# Fitting a minibinder to a bacterial MPN domain-containing protein

Nonpolar side chains on a protein surface offer a binder something to bury, but their polar neighbors need hydrogen-bond partners or continued access to water. This site on a bacterial MPN domain-containing protein posed both problems, mixing leucine, methionine and phenylalanine with polar and charged residues.

Target sequence: MEAALEIGRRFRDVEVRPDQPKIASAKDVADMLMPQMRDLKTEVFKVVYLNSNNRIIDVGNAATGTVNQAMPIVREIIHTALQKFAAAIICVHNHPSANIAPSPEDKKFTGELSAAGKLMGIKVLDHIIIGDNNYFSFTDEGLMV

Starting 65-residue minibinder: PEFDEDGNYIDPNDTPAERARRIQLYEVERRFADKAFGPDGELNRDLLDELAEELEREREAILAE

Structure prediction before any mutation:
Amino acid sequence: MEAALEIGRRFRDVEVRPDQPKIASAKDVADMLMPQMRDLKTEVFKVVYLNSNNRIIDVGNAATGTVNQAMPIVREIIHTALQKFAAAIICVHNHPSANIAPSPEDKKFTGELSAAGKLMGIKVLDHIIIGDNNYFSFTDEGLMV
Amino acid sequence: PEFDEDGNYIDPNDTPAERARRIQLYEVERRFADKAFGPDGELNRDLLDELAEELEREREAILAE
């Protein structure tokens, strides 16, 4: 009787875990986003917002390329991350040319975002550039730190 | 994800007290983020160390309450 009641409590107390994505690598992010981003004709910039357990809270658009040089505004990304109570973020954008090498502007943006994130206690885990079935990861290539 | 009337995320796992503390921390953090950026949204790197020290003191005060 007591063992049966304990088992019943355990099963009721084990919540049905939603299949929330947990991010462990750049590949996890690329697998999620490449299908929707690789064929876009303009640069689209997304931010993945993560909790302290590296599970996705939300994915949001930060900027859409309109004129050749539109980068997202770091301040706006930080404000959004704070509003979402994010512990970490990953930035993702596509290059319509399929050339996944980061531009000087990509590197400058990444450095500014990382510095602002450090101030606010928001870890900028990676910046990923989506091409045509391939991707560049700042973290994998040793460029985030 | 759910958001309140001010646009702040609602974490379904927070108790009311935990949520109140998150909002309190967010309000302080937002003010410090605003101080770090100029009117054009560019980060003022000269201020970061001082702001980080001040922000950490404010956070510690809230968490000690």

All structures were computed, and every effect on binding was judged from a modelled interface rather than measured. Each candidate changed only the binder and was built from, and compared with, the best design so far.

## Phe37Met/Leu43Asn

In a binder loop, Phe37 rested against target Val74 and Arg75, and Leu43 against target Ala115 and Ala116. With methionine and asparagine there, predicted binding was much weaker. No reliable pose emerged, possibly because the loop had surrendered both a rigid ring and a nonpolar contact. The starting design was kept.

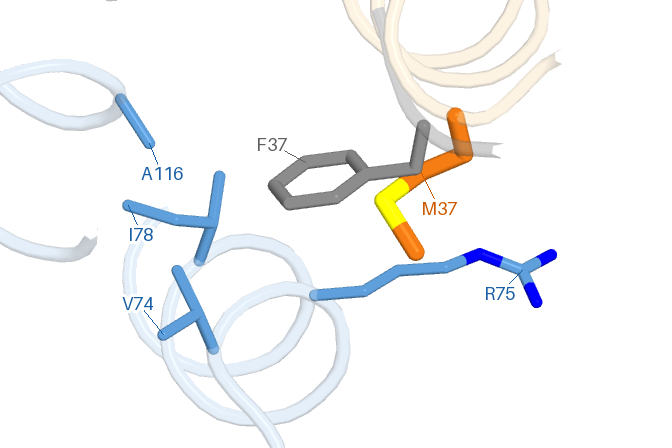
Phe37Met is superposed near target Val74 and Arg75, with the old side chain gray, the new one orange and target residues blue. These views use one predicted model apiece and draw its polar contacts as dashes; a bond that most other predictions lack is treated as absent in the text.

## Ala33Gly/Asp34Glu

On the binder's first helix, Ala33 touched target Met120, while Asp34 hydrogen-bonded to target His79. The pair was predicted to be strongly deleterious, and the binder could not be placed with confidence. Glycine may have cost packing and helix stability, though the longer acid could also have contributed.

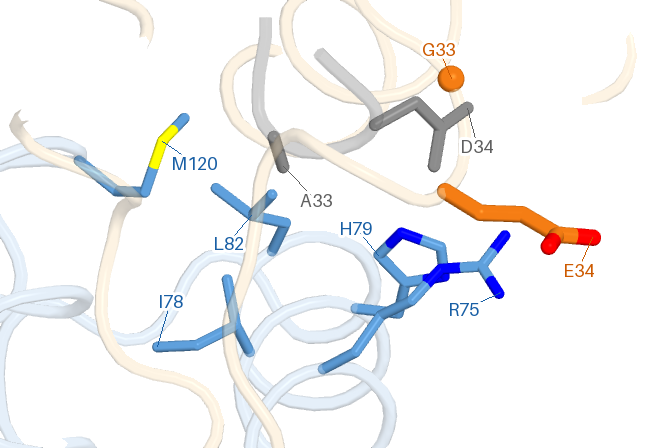
Ala33Gly/Asp34Glu is superposed near target His79 and Met120.

## Asp34Val/Phe37His/Gly41Ala

These changes replaced the binder's Asp34, partner to target His79, and two loop residues: Phe37, on target Val74 and Arg75, and Gly41, which grazed that arginine. Predicted binding was far weaker. In a different pose, Val34 met target Thr64, His37 met target Ala63 and Ala70 and bonded to the Met71 backbone, and Ala41 had no steady partner. The original residues probably helped set the binder's position.

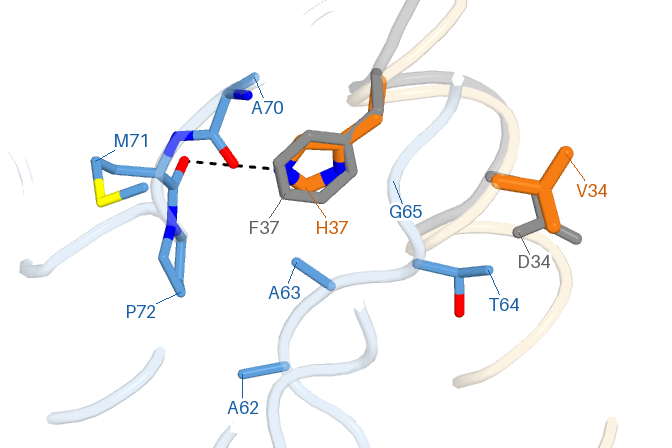
Phe37His and Asp34Val appear in an overlay with target Ala63, Thr64, Ala70 and Met71.

## Asn8Asp/Glu29Arg

Binder loop residue Asn8 brushed target Gln83 and Phe85, and first-helix Glu29 lay against target Leu82 and Met120. These charge changes were predicted to be highly deleterious. Asp8 bonded to target Gln83, and Arg29 to the Met120 backbone, but binder Tyr9 and Arg59 lost their bonds to those same residues, and binder Leu55 left Met120. The new bonds seemingly displaced established ones.

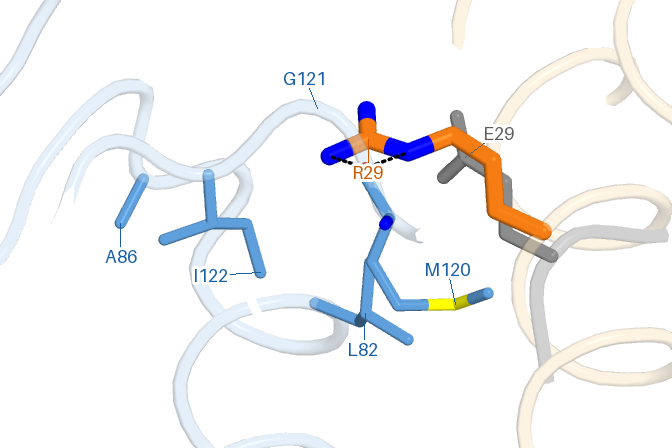
Glu29Arg is shown beside target Leu82 and Met120.

## Leu51Phe/Arg59Gly

On the binder's second helix, Leu51 lightly touched target Leu119, and Arg59 hydrogen-bonded to the target's Met120 backbone. The candidate's predicted binding was much weaker, with no dependable pose. Crowding by the ring or loosening of the helix by glycine were both plausible causes.

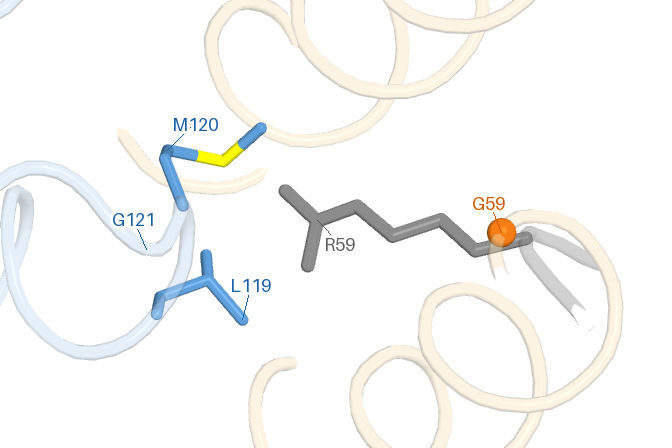
Arg59Gly is superposed near target Leu119, Met120 and Gly121.

## Pro1Tyr/Leu55Ile

The binder's terminal Pro1 skimmed target Ile57 and Asp58, while second-helix Leu55 pressed on target Met120. Predicted binding weakened sharply. Yet Tyr1 reached target Gln20, Ile56 and Ile57, Ile55 touched target Leu119 and Met120, and binder Arg30 settled against target His79. These added contacts did not explain the result.

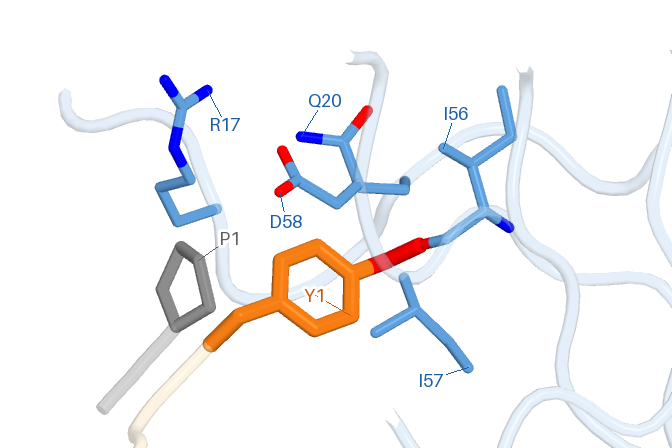
Pro1Tyr is shown with target Gln20, Ile56 and Ile57.

## Tyr9His/Phe37Ala

Binder loop residue Tyr9 nestled among target Ile57, Lys84 and Phe85 and shared a backbone-to-backbone hydrogen bond with Gln83; binder Phe37 covered target Val74 and Arg75. Shrinking both was predicted to be severely deleterious. The binder's placement became uncertain, perhaps because two separate patches lost aromatic cover at once.

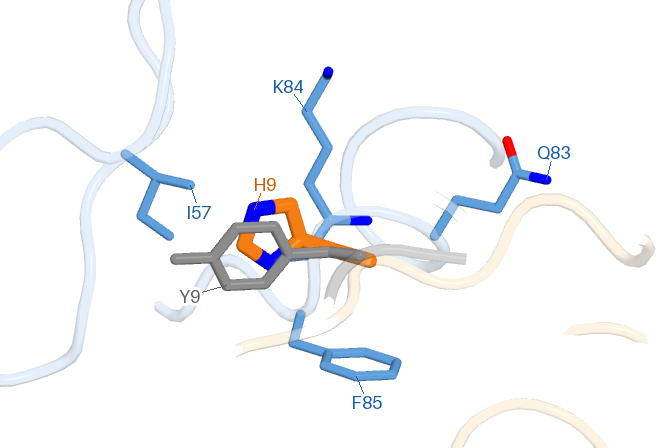
Tyr9His is superposed near target Ile57, Lys84 and Phe85.

## Asp6Asn/Asn8Phe/Arg30Lys

In the binder's opening loop, Asp6 made a backbone hydrogen bond to target Gln83, and Asn8 grazed target Gln83 and Phe85. First-helix Arg30 only just reached target His79 and Leu82. Predicted binding was stronger, and this became the best design so far. Asn6 kept the bond, Lys30 stayed peripheral, and Phe8 lay against target Gln83 and Phe85. The ring offered a likely explanation by covering more surface, although no change was tested alone.

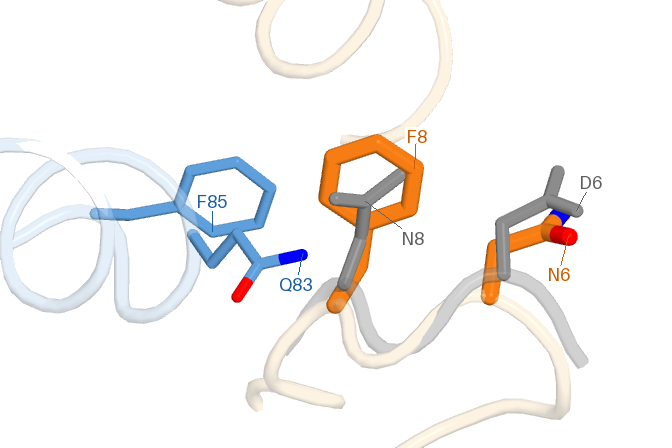
Asn8Phe and Asp6Asn are shown beside target Gln83 and Phe85.

## Glu29Tyr/Asp40Gly

Binder Glu29 contacted target Leu82 and Met120, whereas loop residue Asp40 had no lasting partner. The pair was predicted to be neutral and was not carried forward. Tyr29 kept both contacts and Gly40 stayed unengaged. The binder's second helix let go of target Met120 and met target Leu119 through Leu51 and Leu55 instead of Leu48, so gains and losses may have balanced.

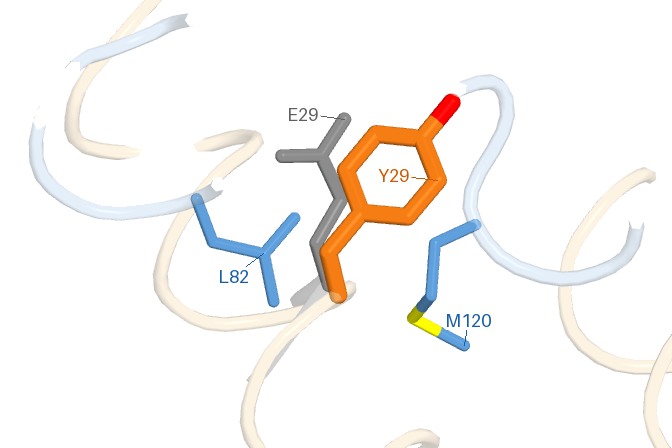
Glu29Tyr is drawn with target Leu82 and Met120.

## Ala33Ser/Leu51Ala

Binder Ala33 sat against target Met120, and binder Leu51 at the edge of target Leu119. With serine and alanine, predicted binding was far weaker. Those contacts persisted, but the pose shifted and binder Asp34 lost its bond to target His79. A hydroxyl may have suited the nonpolar surroundings poorly, or Leu51 may have supported the binder's fold.

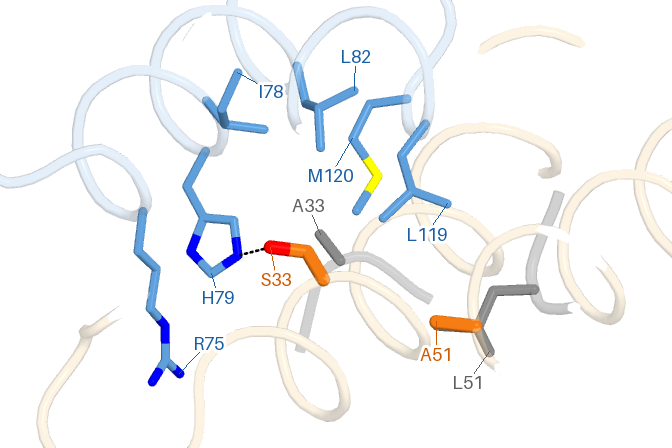
Ala33Ser/Leu51Ala is shown with target His79, Leu119 and Met120.

## Gly7Gln/Tyr9Glu

Binder loop residue Gly7 now only brushed target Gln83, while Tyr9 bonded to that residue's backbone and covered target Ile57, Lys84 and Phe85. The changes were predicted to be strongly deleterious. Glu9 lost those contacts and lay near target Asp58, suggesting charge repulsion. Binder Asn6 also lost its Gln83 bond, and binder Asp11 and Asn13 engaged target Glu15.

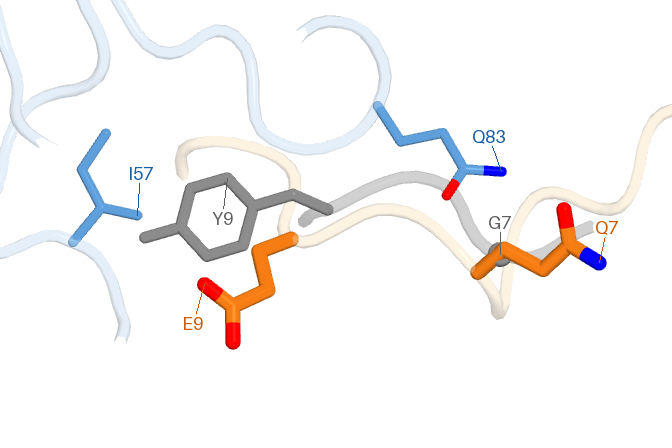
Tyr9Glu and Gly7Gln appear in an overlay with target Ile57 and Gln83.

## Glu29Ile/Leu43Val

Binder Glu29 leaned on target Leu82 and Met120. Binder Leu43 spanned target Glu112, Ala115 and Ala116, with a backbone hydrogen bond to Glu112. Much weaker binding was predicted for this pair. Ile29 retained its partners, but Val43 made only glancing contacts, and packing elsewhere rearranged. Valine was probably too short to reach the small alanines.

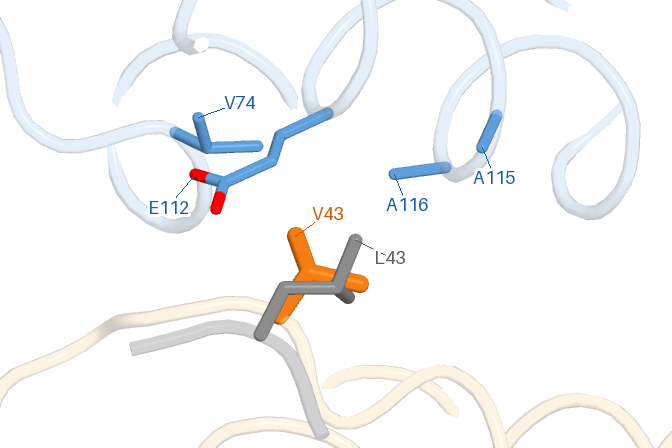
Leu43Val is shown beside target Glu112, Ala115 and Ala116.

## Phe3Tyr/Tyr9Trp

In the binder's opening loop, Phe3 lay on target Asp58 and Lys84, and Tyr9 on target Ile57, Lys84 and Phe85. Predicted binding was essentially unchanged, so neither change was adopted. Tyr3 hydrogen-bonded to its two partners, and Trp9 preserved the packing and backbone bond. This patch apparently tolerated exchanges among large aromatic residues.

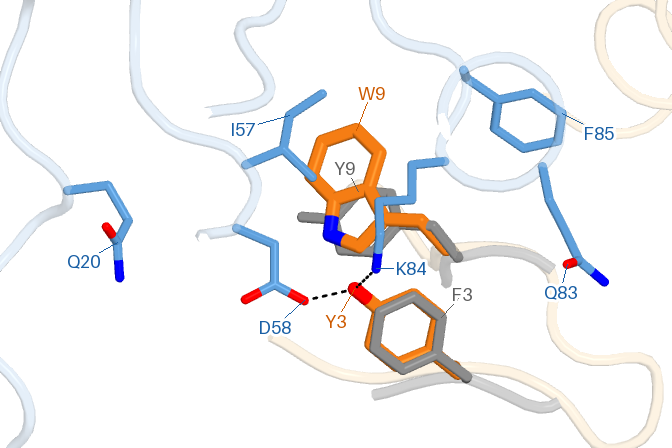
Tyr9Trp and Phe3Tyr are drawn with target Ile57, Asp58, Lys84 and Phe85.

## Arg22Phe/Ala33Arg/Leu55Phe

Arg22, on the binder's first helix, rested on target Phe85, while binder Ala33 and Leu55 both touched target Met120. The combination was predicted to be highly deleterious and gave no trustworthy pose. Arginine at position 33 may have brought charge too near target Arg75, but either new ring could also have interfered.

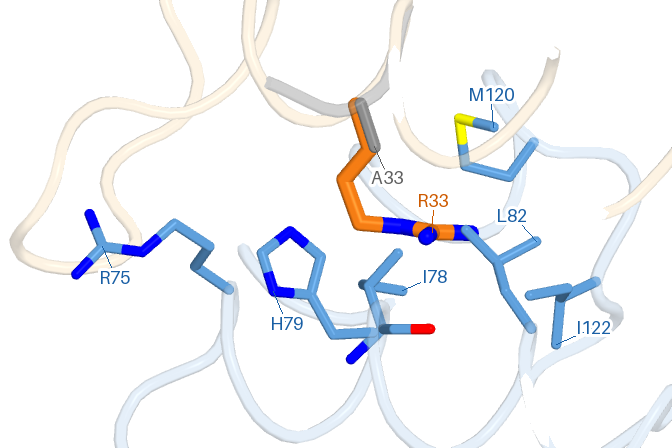
Ala33Arg is superposed near target Arg75, Ile78 and Met120.

## Ala33Leu/Lys35Leu

Binder Ala33 reached only target Met120, and Lys35, on the same helix, had no consistent target contact. The two leucines were predicted to be beneficial and were carried forward. Leu33 touched target Arg75, Ile78, His79 and Met120, while Leu35 found no steady partner. Target His79 exchanged its hydrogen bond with binder Asp34 for one with binder Tyr26. Leu33 probably filled space that alanine left empty, though an indirect contribution from Leu35 could not be excluded.

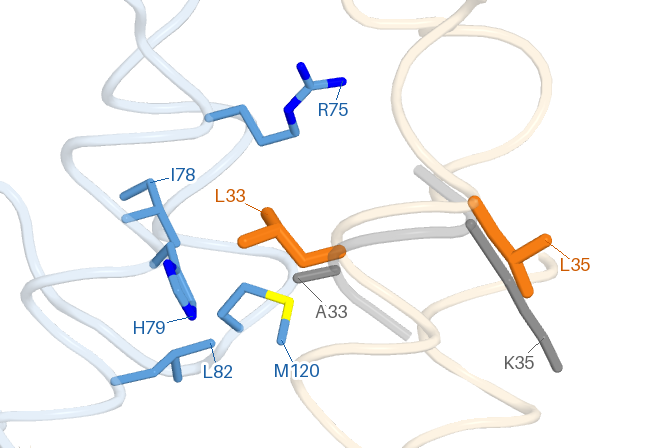
Ala33Leu/Lys35Leu is shown with target Arg75, Ile78, His79 and Met120.

## Phe8Val/Leu43Tyr/Leu55Trp

The binder's Phe8 covered target Gln83 and Phe85, its Leu43 met target Glu112, Ala115 and Ala116, and its Leu55 met target Met120. Predicted binding became far weaker, and the changes were discarded. Tyr43 and Trp55 bonded to the target backbone at Ala115 and Met120, respectively, but Val8 only skimmed Gln83. The pose shifted, and binder Phe3 and Asn6 lost their contacts. The larger rings may have displaced the binder while valine loosened its opening loop.

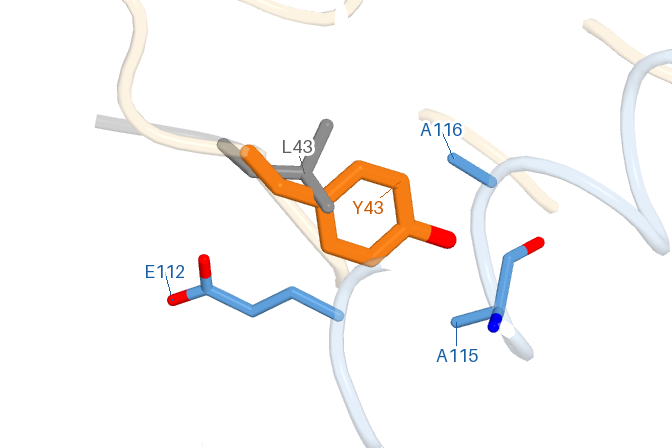
Leu43Tyr appears in an overlay with target Glu112, Ala115 and Ala116.

## What this target wants from a binder

The best design overall carried Asp6Asn/Asn8Phe/Arg30Lys/Ala33Leu/Lys35Leu. Its interface was modelled with confidence, and its predicted binding was far stronger than the starting design's.

Final sequence: PEFDENGFYIDPNDTPAERARRIQLYEVEKRFLDLAFGPDGELNRDLLDELAEELEREREAILAE

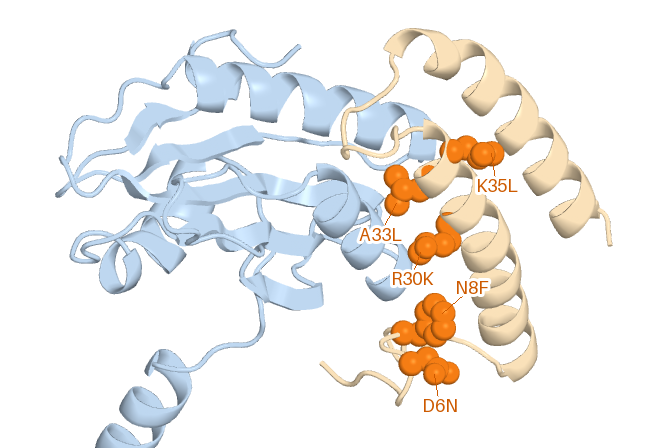
The whole final complex is shown with the target pale blue, the binder pale orange and side chains that differ from the start as orange spheres.

Because changes always came in groups, preferences at single positions remained inferences. The predictions favored large aromatic residues at binder positions 3, 8 and 9, covering target Ile57, Asp58 and Gln83 through Phe85, with backbone hydrogen bonds to Gln83. Against the target's helices, they favored leucine at binder position 33 near target Ile78 and Met120, phenylalanine at 37 on target Val74 and Arg75, and leucines at 43 and 55 on the target's alanine pair and Met120. Binder Tyr26 and Arg59 supplied hydrogen bonds alongside this packing.

The predictions disfavored candidates with glycine, serine or arginine at binder position 33, smaller residues at 9 or 37, an acid near target Asp58, or replacements for Leu43 and Leu55. Extra hydrogen bonds did not reliably help. Overall, they favored added nonpolar contact that left the existing pose intact.